# Changes at the interface of an antibody Fv and a PWWP domain

The target is the PWWP domain of *Schizosaccharomyces pombe* PWWP domain-containing protein 3.

Target sequence: NGEYVLAKMSSFPWWPARVASQKSIPTEVRERLKRNFRMDNGIFVQFLPSRDYAIISSSNVLPLTVD

Starting Fv, numbered sequentially along each chain: VH: EVQLVESGGGLVQPGGSLRLSCAASGFFFGLAYMNWVRQAPGKGLEWVGEIRTKEDSYTTHYAESVKGRFTISRDDSKNSLYLQMNSLKTEDTAVYYCARDKPSSNFPLVNPGGFAPWGQGTTVTVSS VL: DIVMTQTPLSLSVTPGQPASISCKSSQSLLDSDGYSQLNWVLQKPGQSPQRLIYEASYRVSGVPDRFSGSGSGTDFTLKISRVEAEDVGVYYCMQSLSGSTFGQGTKLEIK

A model of the two together, with the target as the first chain:
């Protein structure tokens, strides 16, 4: 929760994001993501700096490590 | 930082043409509907048109006041939005802004609406 | 085109007092998910416009909670519970269901 990651969307490069808990996401966002996108094992992320929310498959999420 | 930077404005005579550009960064440009909005001196905001995403076949829509004269296009590989303005009239004099709208509805993104900064605008003056 | 009608077109408010702006659309703004595609936009003097409220009632991140939006379908209201000096500017409602169209704007001034 809250950790920085790289998340991969489709044809885009790995993009910086923060892991978001369902509790920390506005209710309307969570409901839209779950209703409109079927993903049983998805991780909620917030991309940066845009603050777009998404559900991303765990295989498309990597921890962002510091040098 | 999400940024939108408009350019290409200037002074042009009635009947002339001008092409505006908008450079975008900090968000998934190719997944966002993009808009042009203008503001004539001392007047309110007026929507000019929109262009949708590749998923929506880049469909465009225009305000009646500009339909047939203005063309919106985008280059997703350059994160750039364009407005080609032809047959310009004095009524087209305004500051032109580009603005991000919501992501495409068919992609797994939800934006809480908070990151549609408008650029600083670029000024178009149509005058004899 | 969807026509957006705002009232009032001008407001003069004593600091600390509430303000309310109404917006009506010529057709329903409900999308297929049941959300009203209605936005409130503020243009402060000398600045570019900024979005305050999206989908009728959701505040953009960083917008103070004294701003609230309500309404659904065709009738919408923006309320400011306690107006502050920094709130001056022109407030627009804007539909984003089909293209984007703006109301006429409401100029908010401090008495």
């Amino acid at each position: 929760n809250g950790e920085y990651v790289l998340a991969k969307m489709s044809s885009f490069p790995w993009w910086p994001a923060r892991v978001a808990s369902q509790k920390s996401i506005p209710t309307e966002v969570r409901e839209r993501l779950k209703r409109n996108f079927r993903m049983d094992n998805g991780i909620f992320v917030q991309f940066l700096p845009s603050r777009d929310y998404a559900i991303i498959s765990s295989s498309n999420v990597l921890p962002l490590t510091v040098d | 930082e999400v940024q939108l930077v408009e350019s290409g404005g200037g002074l042009v005579q009635p009947g002339g043409s001008l092409r505006l550009s908008c450079a975008a960064s900090g968000f998934f440009f190719g997944l966002a509907y993009m808009n042009w909005v203008r503001q004539a001196p001392g007047k309110g905001l007026e929507w000019v048109g929109e262009i949708r995403t590749k998923e929506d076949s880049y469909t465009t829509h225009y305000a009646e006041s500009v339909k047939g004269r203005f063309t919106i296009s985008r280059d997703d590989s350059k994160n750039s939005l364009y407005l080609q303005m032809n047959s310009l009239k004095t009524e087209d004099t305004a500051v032109y802004y580009c603005a991000r709208d919501k992501p495409s509805s068919n992609f797994p993104l939800v934006n809480p609406g908070g990151f549609a900064p408008w650029g600083q605008g670029t000024t178009v003056t149509v005058s004899s | 085109d969807i026509v957006m009608t705002q009232t009032p077109l001008s407001l003069s408010v004593t600091p600390g007092q509430p303000a309310s702006i109404s917006c009506k659309s010529s057709q329903s703004l409900l999308d297929s998910d049941g959300y009203s595609q209605l936005n409130w936009v503020l243009q402060k003097p000398g600045q570019s416009p900024q979005r305050l409220i999206y989908e009728a009632s959701y505040r953009v991140s960083g917008v103070p909670d004294r701003f609230s939006g309500s309404g659904s379908g065709t009738d919408f209201t923006l309320k400011i519970s306690r107006v502050e000096a920094e709130d001056v500017g022109v407030y627009y409602c804007m539909q984003s269901l089909s293209g984007s169209t703006f109301g006429q704007g409401t100029k908010l001034e401090i008495k």

All structures and binding outcomes described here are computed rather than measured.

## The heavy-chain loops

The first mutant combines heavy-chain Gly26→His and Phe115→Tyr. The glycine grazes target Trp15, Pro49 and Ser50, and the phenylalanine rests on target Ser50 and Arg51. These changes leave predicted binding where it was, so the starting design remains the incumbent, the best so far and the parent of the next mutant. His26 meets target Pro49 while Tyr115 has no stable contact, suggesting an even trade.

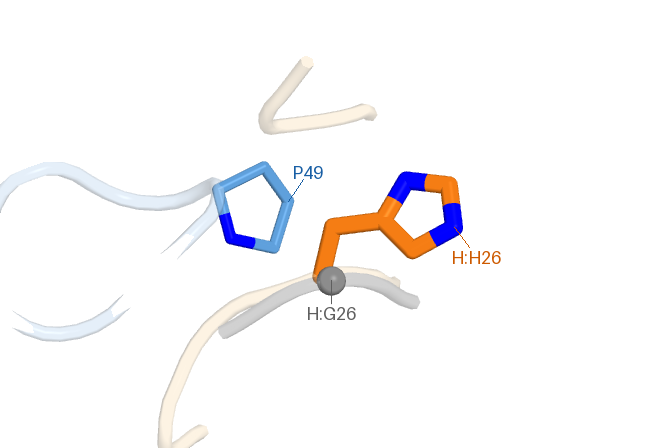
Heavy-chain Gly26→His beside target Pro49, with the old residue gray, the new one orange and the target blue. In every panel, a dashed line is a polar contact in that particular model; the description keeps to bonds found in a majority of the models.

Heavy-chain Asn106→Lys and Phe107→Tyr replace two residues that brush target Phe37. Predicted affinity probably stays level with the incumbent. Tyr107 contacts target Met9 and hydrogen-bonds to Ser10, but heavy-chain Phe28 leaves that methionine, possibly offsetting the gain.

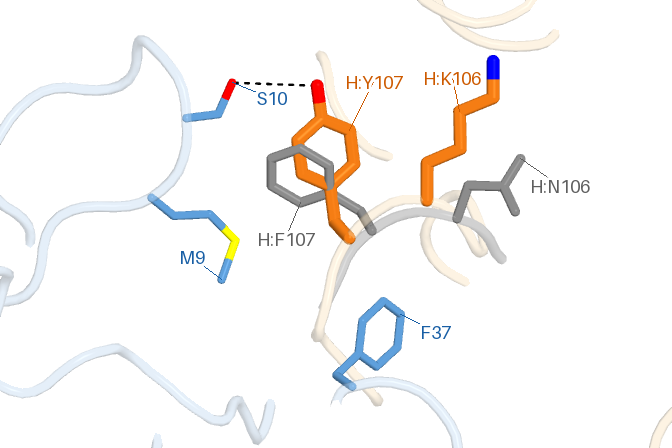
Heavy-chain Phe107→Tyr and Asn106→Lys with target Met9, Ser10 and Phe37.

Heavy-chain Phe28→Met removes a ring lying against target Met9, Phe12, Trp15 and Phe47, while Pro108→Gly removes one against target Met9 and Phe37. The mutant is predicted to preserve affinity. Met28 retains target Trp15 and Phe47, and Gly108 makes only faint contacts. Heavy-chain Phe107 now reaches target Phe12 and may compensate.

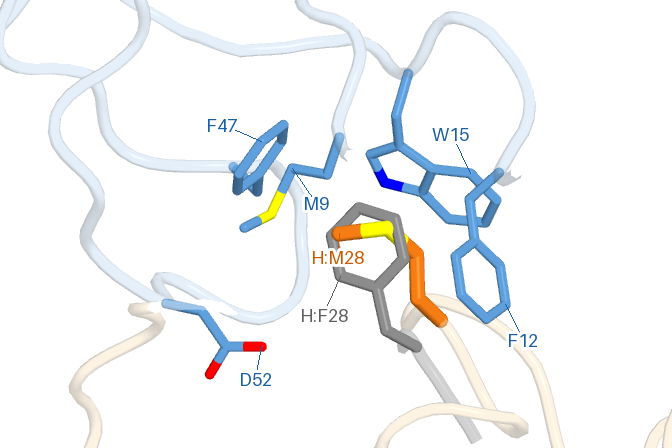
Heavy-chain Phe28→Met with target Met9, Phe12, Trp15 and Phe47.

Heavy-chain Arg100→Tyr and Val110→Ile come next. The arginine forms a salt bridge with target Asp52; the valine touches target Val29 and Leu33 and shares a backbone hydrogen bond with Tyr53. The mutant is expected to equal the incumbent. Ile110 keeps these contacts and adds target Arg32, perhaps balancing the lost salt bridge.

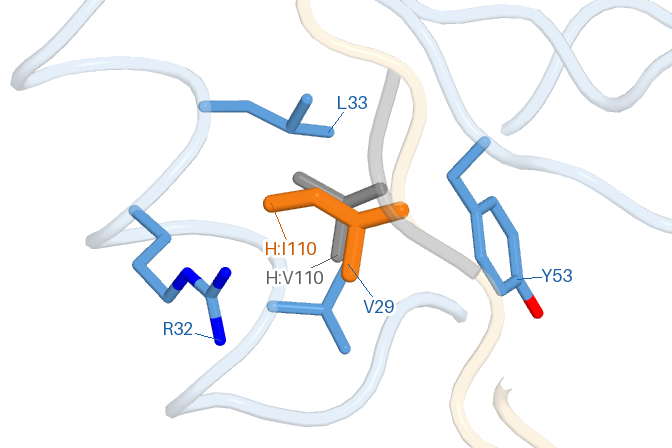
Heavy-chain Val110→Ile with target Val29, Arg32, Leu33 and Tyr53.

Heavy-chain Asn111→Pro replaces a hydrogen-bond partner of target Asp52, and Phe115→Ser replaces the ring on target Ser50 and Arg51. Modelled binding is essentially unchanged. Both new residues only skim the target, so the original contacts appear dispensable.

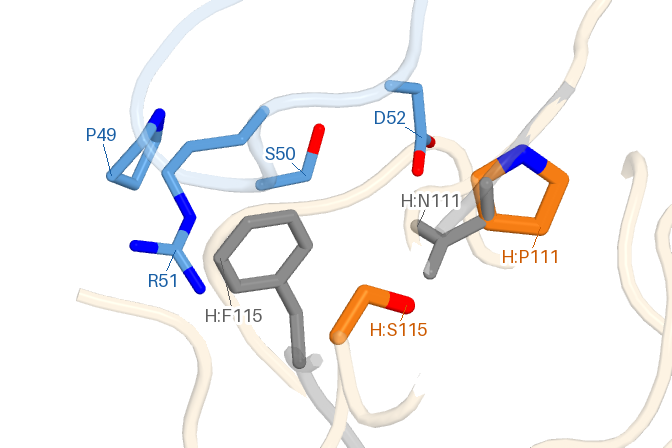
Heavy-chain Phe115→Ser and Asn111→Pro with target Ser50, Arg51 and Asp52.

## The hydrophobic patch and the light-chain edge

Heavy-chain Gly26→Leu and Phe107→Gln, at positions lightly touching target Pro49 and Phe37 respectively, accompany light-chain Asp33→Tyr, whose aspartate makes a backbone hydrogen bond with target Arg35. Computed affinity probably remains level. Leu26 meets target Pro49, and Tyr33 keeps the bond, lies against target Arg35 and hydrogen-bonds to Asn36. Why these additions bring no benefit is unclear.

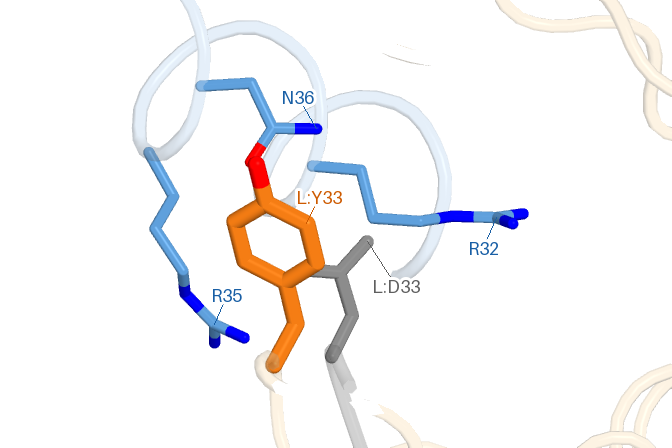
Light-chain Asp33→Tyr with target Arg32, Arg35 and Asn36.

Heavy-chain Phe28→His and Phe107→Tyr alter the ring on the target's hydrophobic patch (Met9, Phe12, Trp15 and Phe47) and the ring near target Phe37. The pair is predicted to enhance affinity and becomes the incumbent. His28 keeps the three aromatic partners but not the methionine, and Tyr107 has no persistent contact. The contacts do not explain the gain.

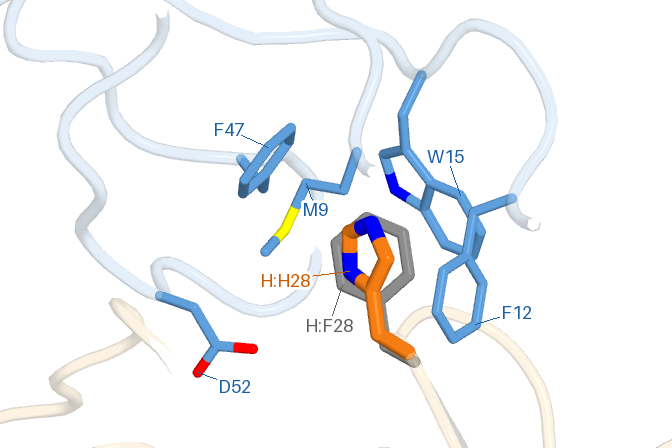
Heavy-chain Phe28→His with target Met9, Phe12, Trp15 and Phe47.

The next mutant carries heavy-chain Gly26→Val and Pro108→Tyr with light-chain Ser61→Tyr. In the incumbent, the glycine shares a backbone hydrogen bond with target Ser50, the proline touches target Met9 and Phe37, and the serine grazes target Arg51. Binding is expected to fall far short of the incumbent's. No reliable pose emerges, so crowding by the larger side chains is only a conjecture.

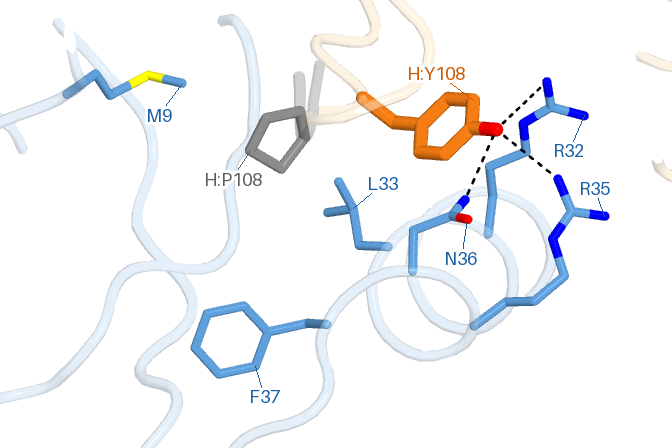
Heavy-chain Pro108→Tyr with target Met9, Leu33, Asn36 and Phe37.

Heavy-chain His28→Ile, Asn106→Lys and Leu109→Ile are made together. The histidine sits on the target's three aromatics, the asparagine has no steady partner, and the leucine touches target Met9 and Phe47. Predicted binding shifts favorably, and all three changes are carried forward. Ile28 keeps the aromatic contacts, Lys106 brushes target Phe37, and Ile109 adds target Asp52 and Ala54. Heavy-chain Tyr107 also settles on target Met9, Ser10 and Phe12. Broader packing plausibly underlies the joint gain.

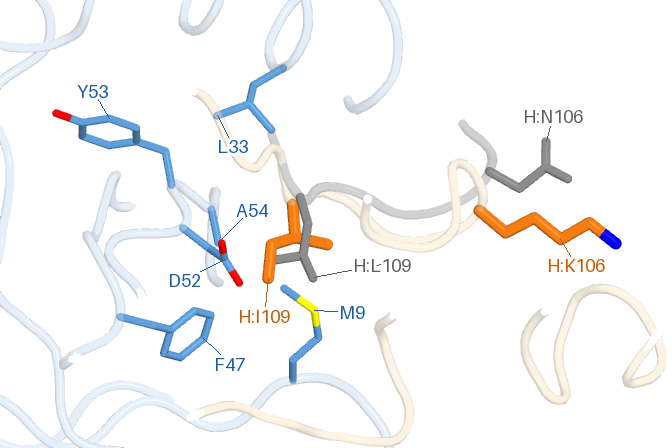
Heavy-chain Leu109→Ile and Asn106→Lys with target Met9, Phe47, Asp52 and Ala54.

Heavy-chain Pro108→Gly and Pro112→Asn replace two prolines. The first touches target Met9, Phe37 and Ile55, with a backbone hydrogen bond to the last; the second touches target Val29 and Tyr53. Predicted affinity probably sinks below the incumbent's. Asn112 retains its partners, but Gly108 keeps only the backbone bond. Lost packing and a looser loop may contribute, although Gly108 is tolerated in the earlier mutant with Met28.

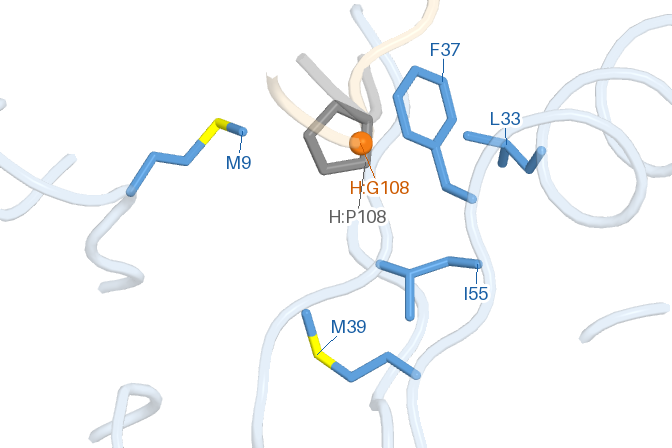
Heavy-chain Pro108→Gly with target Met9, Phe37 and Ile55.

Heavy-chain Phe27→Lys and light-chain Asp33→Glu affect residues with only glancing contacts, to target Trp15 and Ser50 and to target Arg35, respectively. The mutant is predicted to lower affinity sharply. It yields no dependable pose from which to read contacts. Phe27 might support the shape of its loop, but neither change is tested alone.

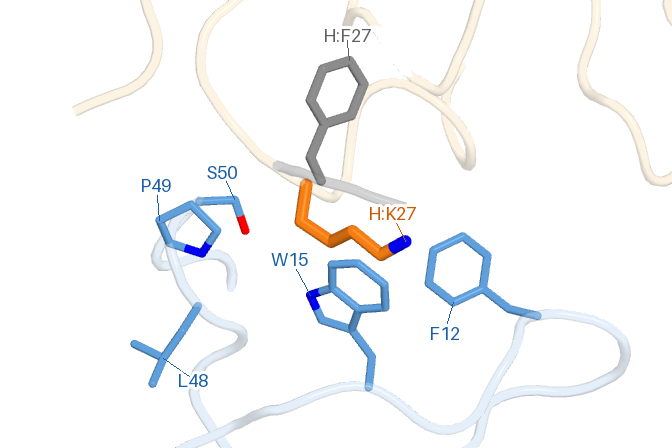
Heavy-chain Phe27→Lys with target Phe12, Trp15, Pro49 and Ser50.

## Around target Phe12 and Asp52

Heavy-chain Leu31→Ala shortens a side chain touching target Met9 and Phe12, while Ala32→Phe enlarges one with no steady contact. The mutant is expected to surpass the incumbent in binding by a wide margin, and replaces it. Ala31 still touches target Phe12, and Phe32 lies against target Asp52. Moving bulk one position along the loop may improve the fit, though the two contributions cannot be separated.

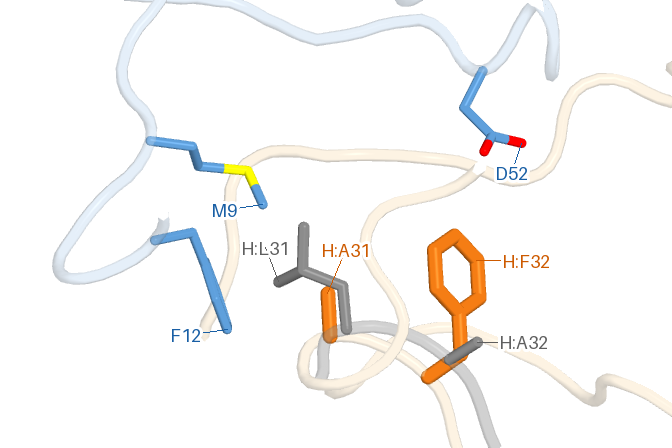
Heavy-chain Leu31→Ala and Ala32→Phe with target Met9, Phe12 and Asp52.

Heavy-chain Ile28→Phe and Tyr107→Phe restore two starting residues. The isoleucine contacts target Phe12, Trp15 and Phe47, and the tyrosine target Met9, Ser10 and Phe12. Modelled binding shifts unfavorably. Both replacements keep those partners, and Phe28 even adds target Met9, so the contacts leave the decline unexplained.

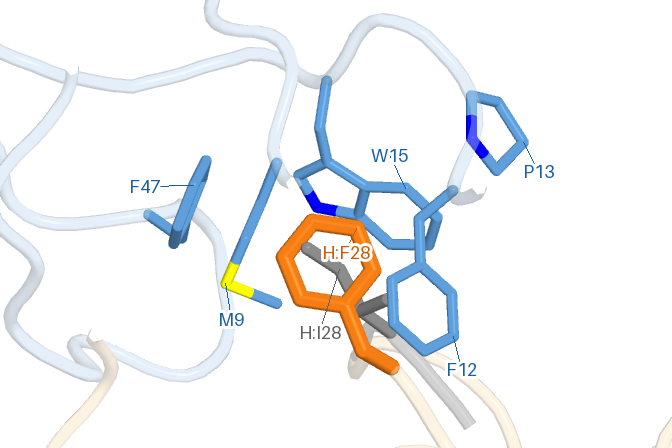
Heavy-chain Ile28→Phe with target Met9, Phe12, Trp15 and Phe47.

Heavy-chain Tyr107→Phe, on the same target loop, is now paired with Ile109→Leu, whose isoleucine touches target Met9, Phe47, Asp52 and Ala54. Predicted affinity probably stays level, and the incumbent stands. Phe107 keeps the tyrosine's partners, while Leu109 retains target Met9 and Asp52. The hydroxyl seems dispensable, which tentatively implicates heavy-chain Phe28 in the preceding decline.

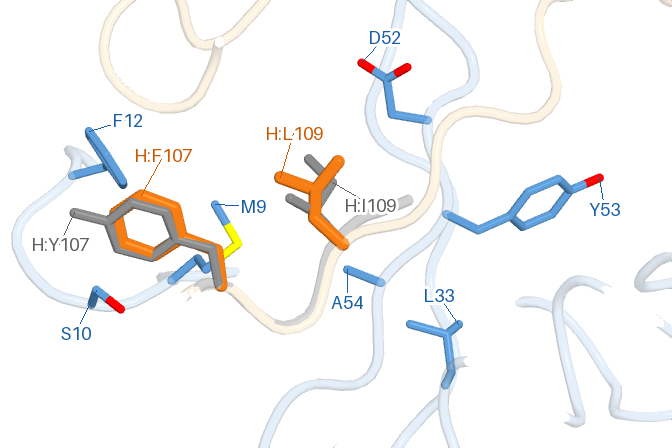
Heavy-chain Ile109→Leu and Tyr107→Phe with target Met9, Ser10, Phe12 and Asp52.

## CDR-H3 and the target's helical face

Heavy-chain Pro108→Met and Ile109→Trp replace neighbors on target Met9. The proline also touches target Phe37 and bonds to the Ile55 backbone, while the isoleucine reaches target Phe47, Asp52 and Ala54. The mutant is predicted to lower affinity. The pose shifts: Met108 lies on target Met9 and Phe47 without the backbone bond, and Trp109 moves to target Val29, Arg32, Leu33 and Tyr53. Heavy-chain Tyr107 leaves target Met9 and Ser10. The added bulk likely pushes the loop out of register.

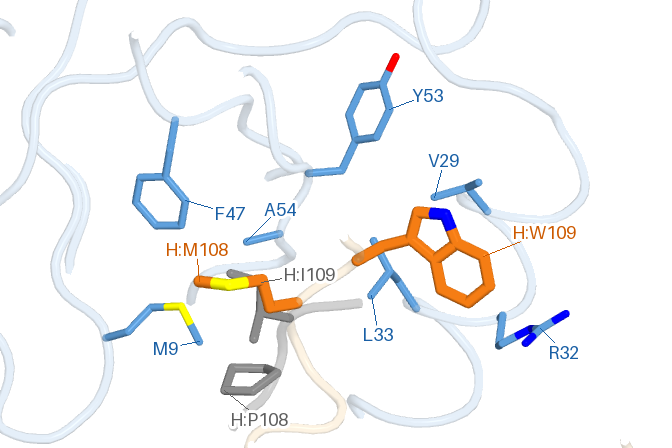
Heavy-chain Ile109→Trp and Pro108→Met, with the old binder overlaid on the new pose, near target Met9, Val29, Phe47 and Tyr53.

Heavy-chain Tyr107→Val and Asn111→Tyr join light-chain Tyr58→Arg. The original residues respectively cover target Met9, Ser10 and Phe12, graze target Asp52, and rest on target Glu28. The mutant is expected to match the incumbent in binding. Val107 keeps only target Phe12, and Tyr111 remains peripheral. Arg58 forms a salt bridge with target Glu28 but approaches the like-charged target Arg32, so gains and losses may cancel.

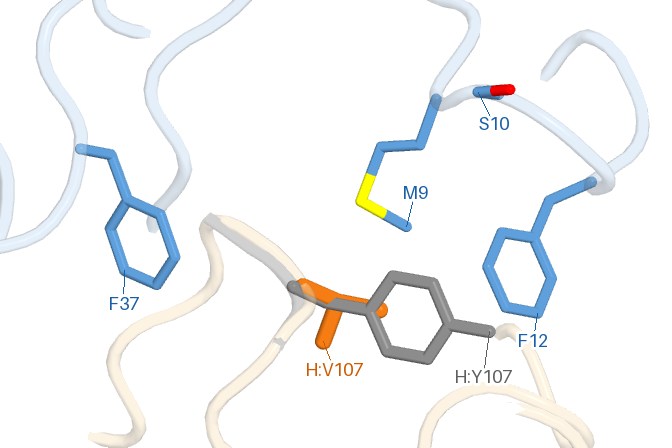
Heavy-chain Tyr107→Val with target Met9, Ser10, Phe12 and Phe37.

## The whole interface

The best design carries heavy-chain Phe28→Ile, Leu31→Ala, Ala32→Phe, Asn106→Lys, Phe107→Tyr and Leu109→Ile. Its interface is confidently modelled, and its predicted binding is far better than the starting design's.

Final sequence: VH: EVQLVESGGGLVQPGGSLRLSCAASGFIFGAFYMNWVRQAPGKGLEWVGEIRTKEDSYTTHYAESVKGRFTISRDDSKNSLYLQMNSLKTEDTAVYYCARDKPSSKYPIVNPGGFAPWGQGTTVTVSS VL: DIVMTQTPLSLSVTPGQPASISCKSSQSLLDSDGYSQLNWVLQKPGQSPQRLIYEASYRVSGVPDRFSGSGSGTDFTLKISRVEAEDVGVYYCMQSLSGSTFGQGTKLEIK

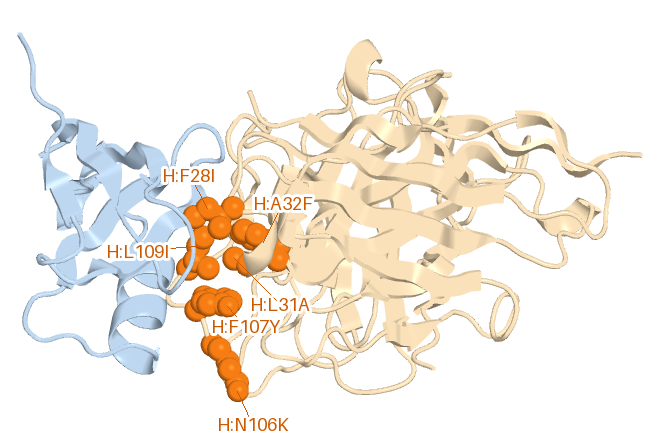
The final complex, with the target pale blue, the binder pale orange and side chains that differ from the start as orange spheres.

The predictions favor an interface carried mainly by two heavy-chain loops. In CDR-H1, they favor a compact hydrophobic residue at 28 against target Phe12, Trp15 and Phe47, and a small residue at 31 paired with an aromatic at 32. In CDR-H3, they favor proline at 108 and 112 and medium aliphatic residues at 109 and 110, with backbone hydrogen bonds to target Tyr53 and Ile55. An aromatic at heavy-chain 107 covers target Met9, Ser10 and Phe12, though valine is tolerated in one combination.

Salt bridges join heavy-chain Arg100 to target Asp52 and light-chain Glu55 to target Arg32; the first appears replaceable and the second is untested. Light-chain Tyr35 and Tyr58 rest on the helical face.

The predictions disfavor combinations that put bulky residues at heavy-chain 108 and 109, remove both prolines, or pair a lysine at heavy-chain 27 with light-chain Glu33. Extra peripheral contacts alone bring no evident benefit. Because every mutant carries several changes, each preference for a single position remains an inference.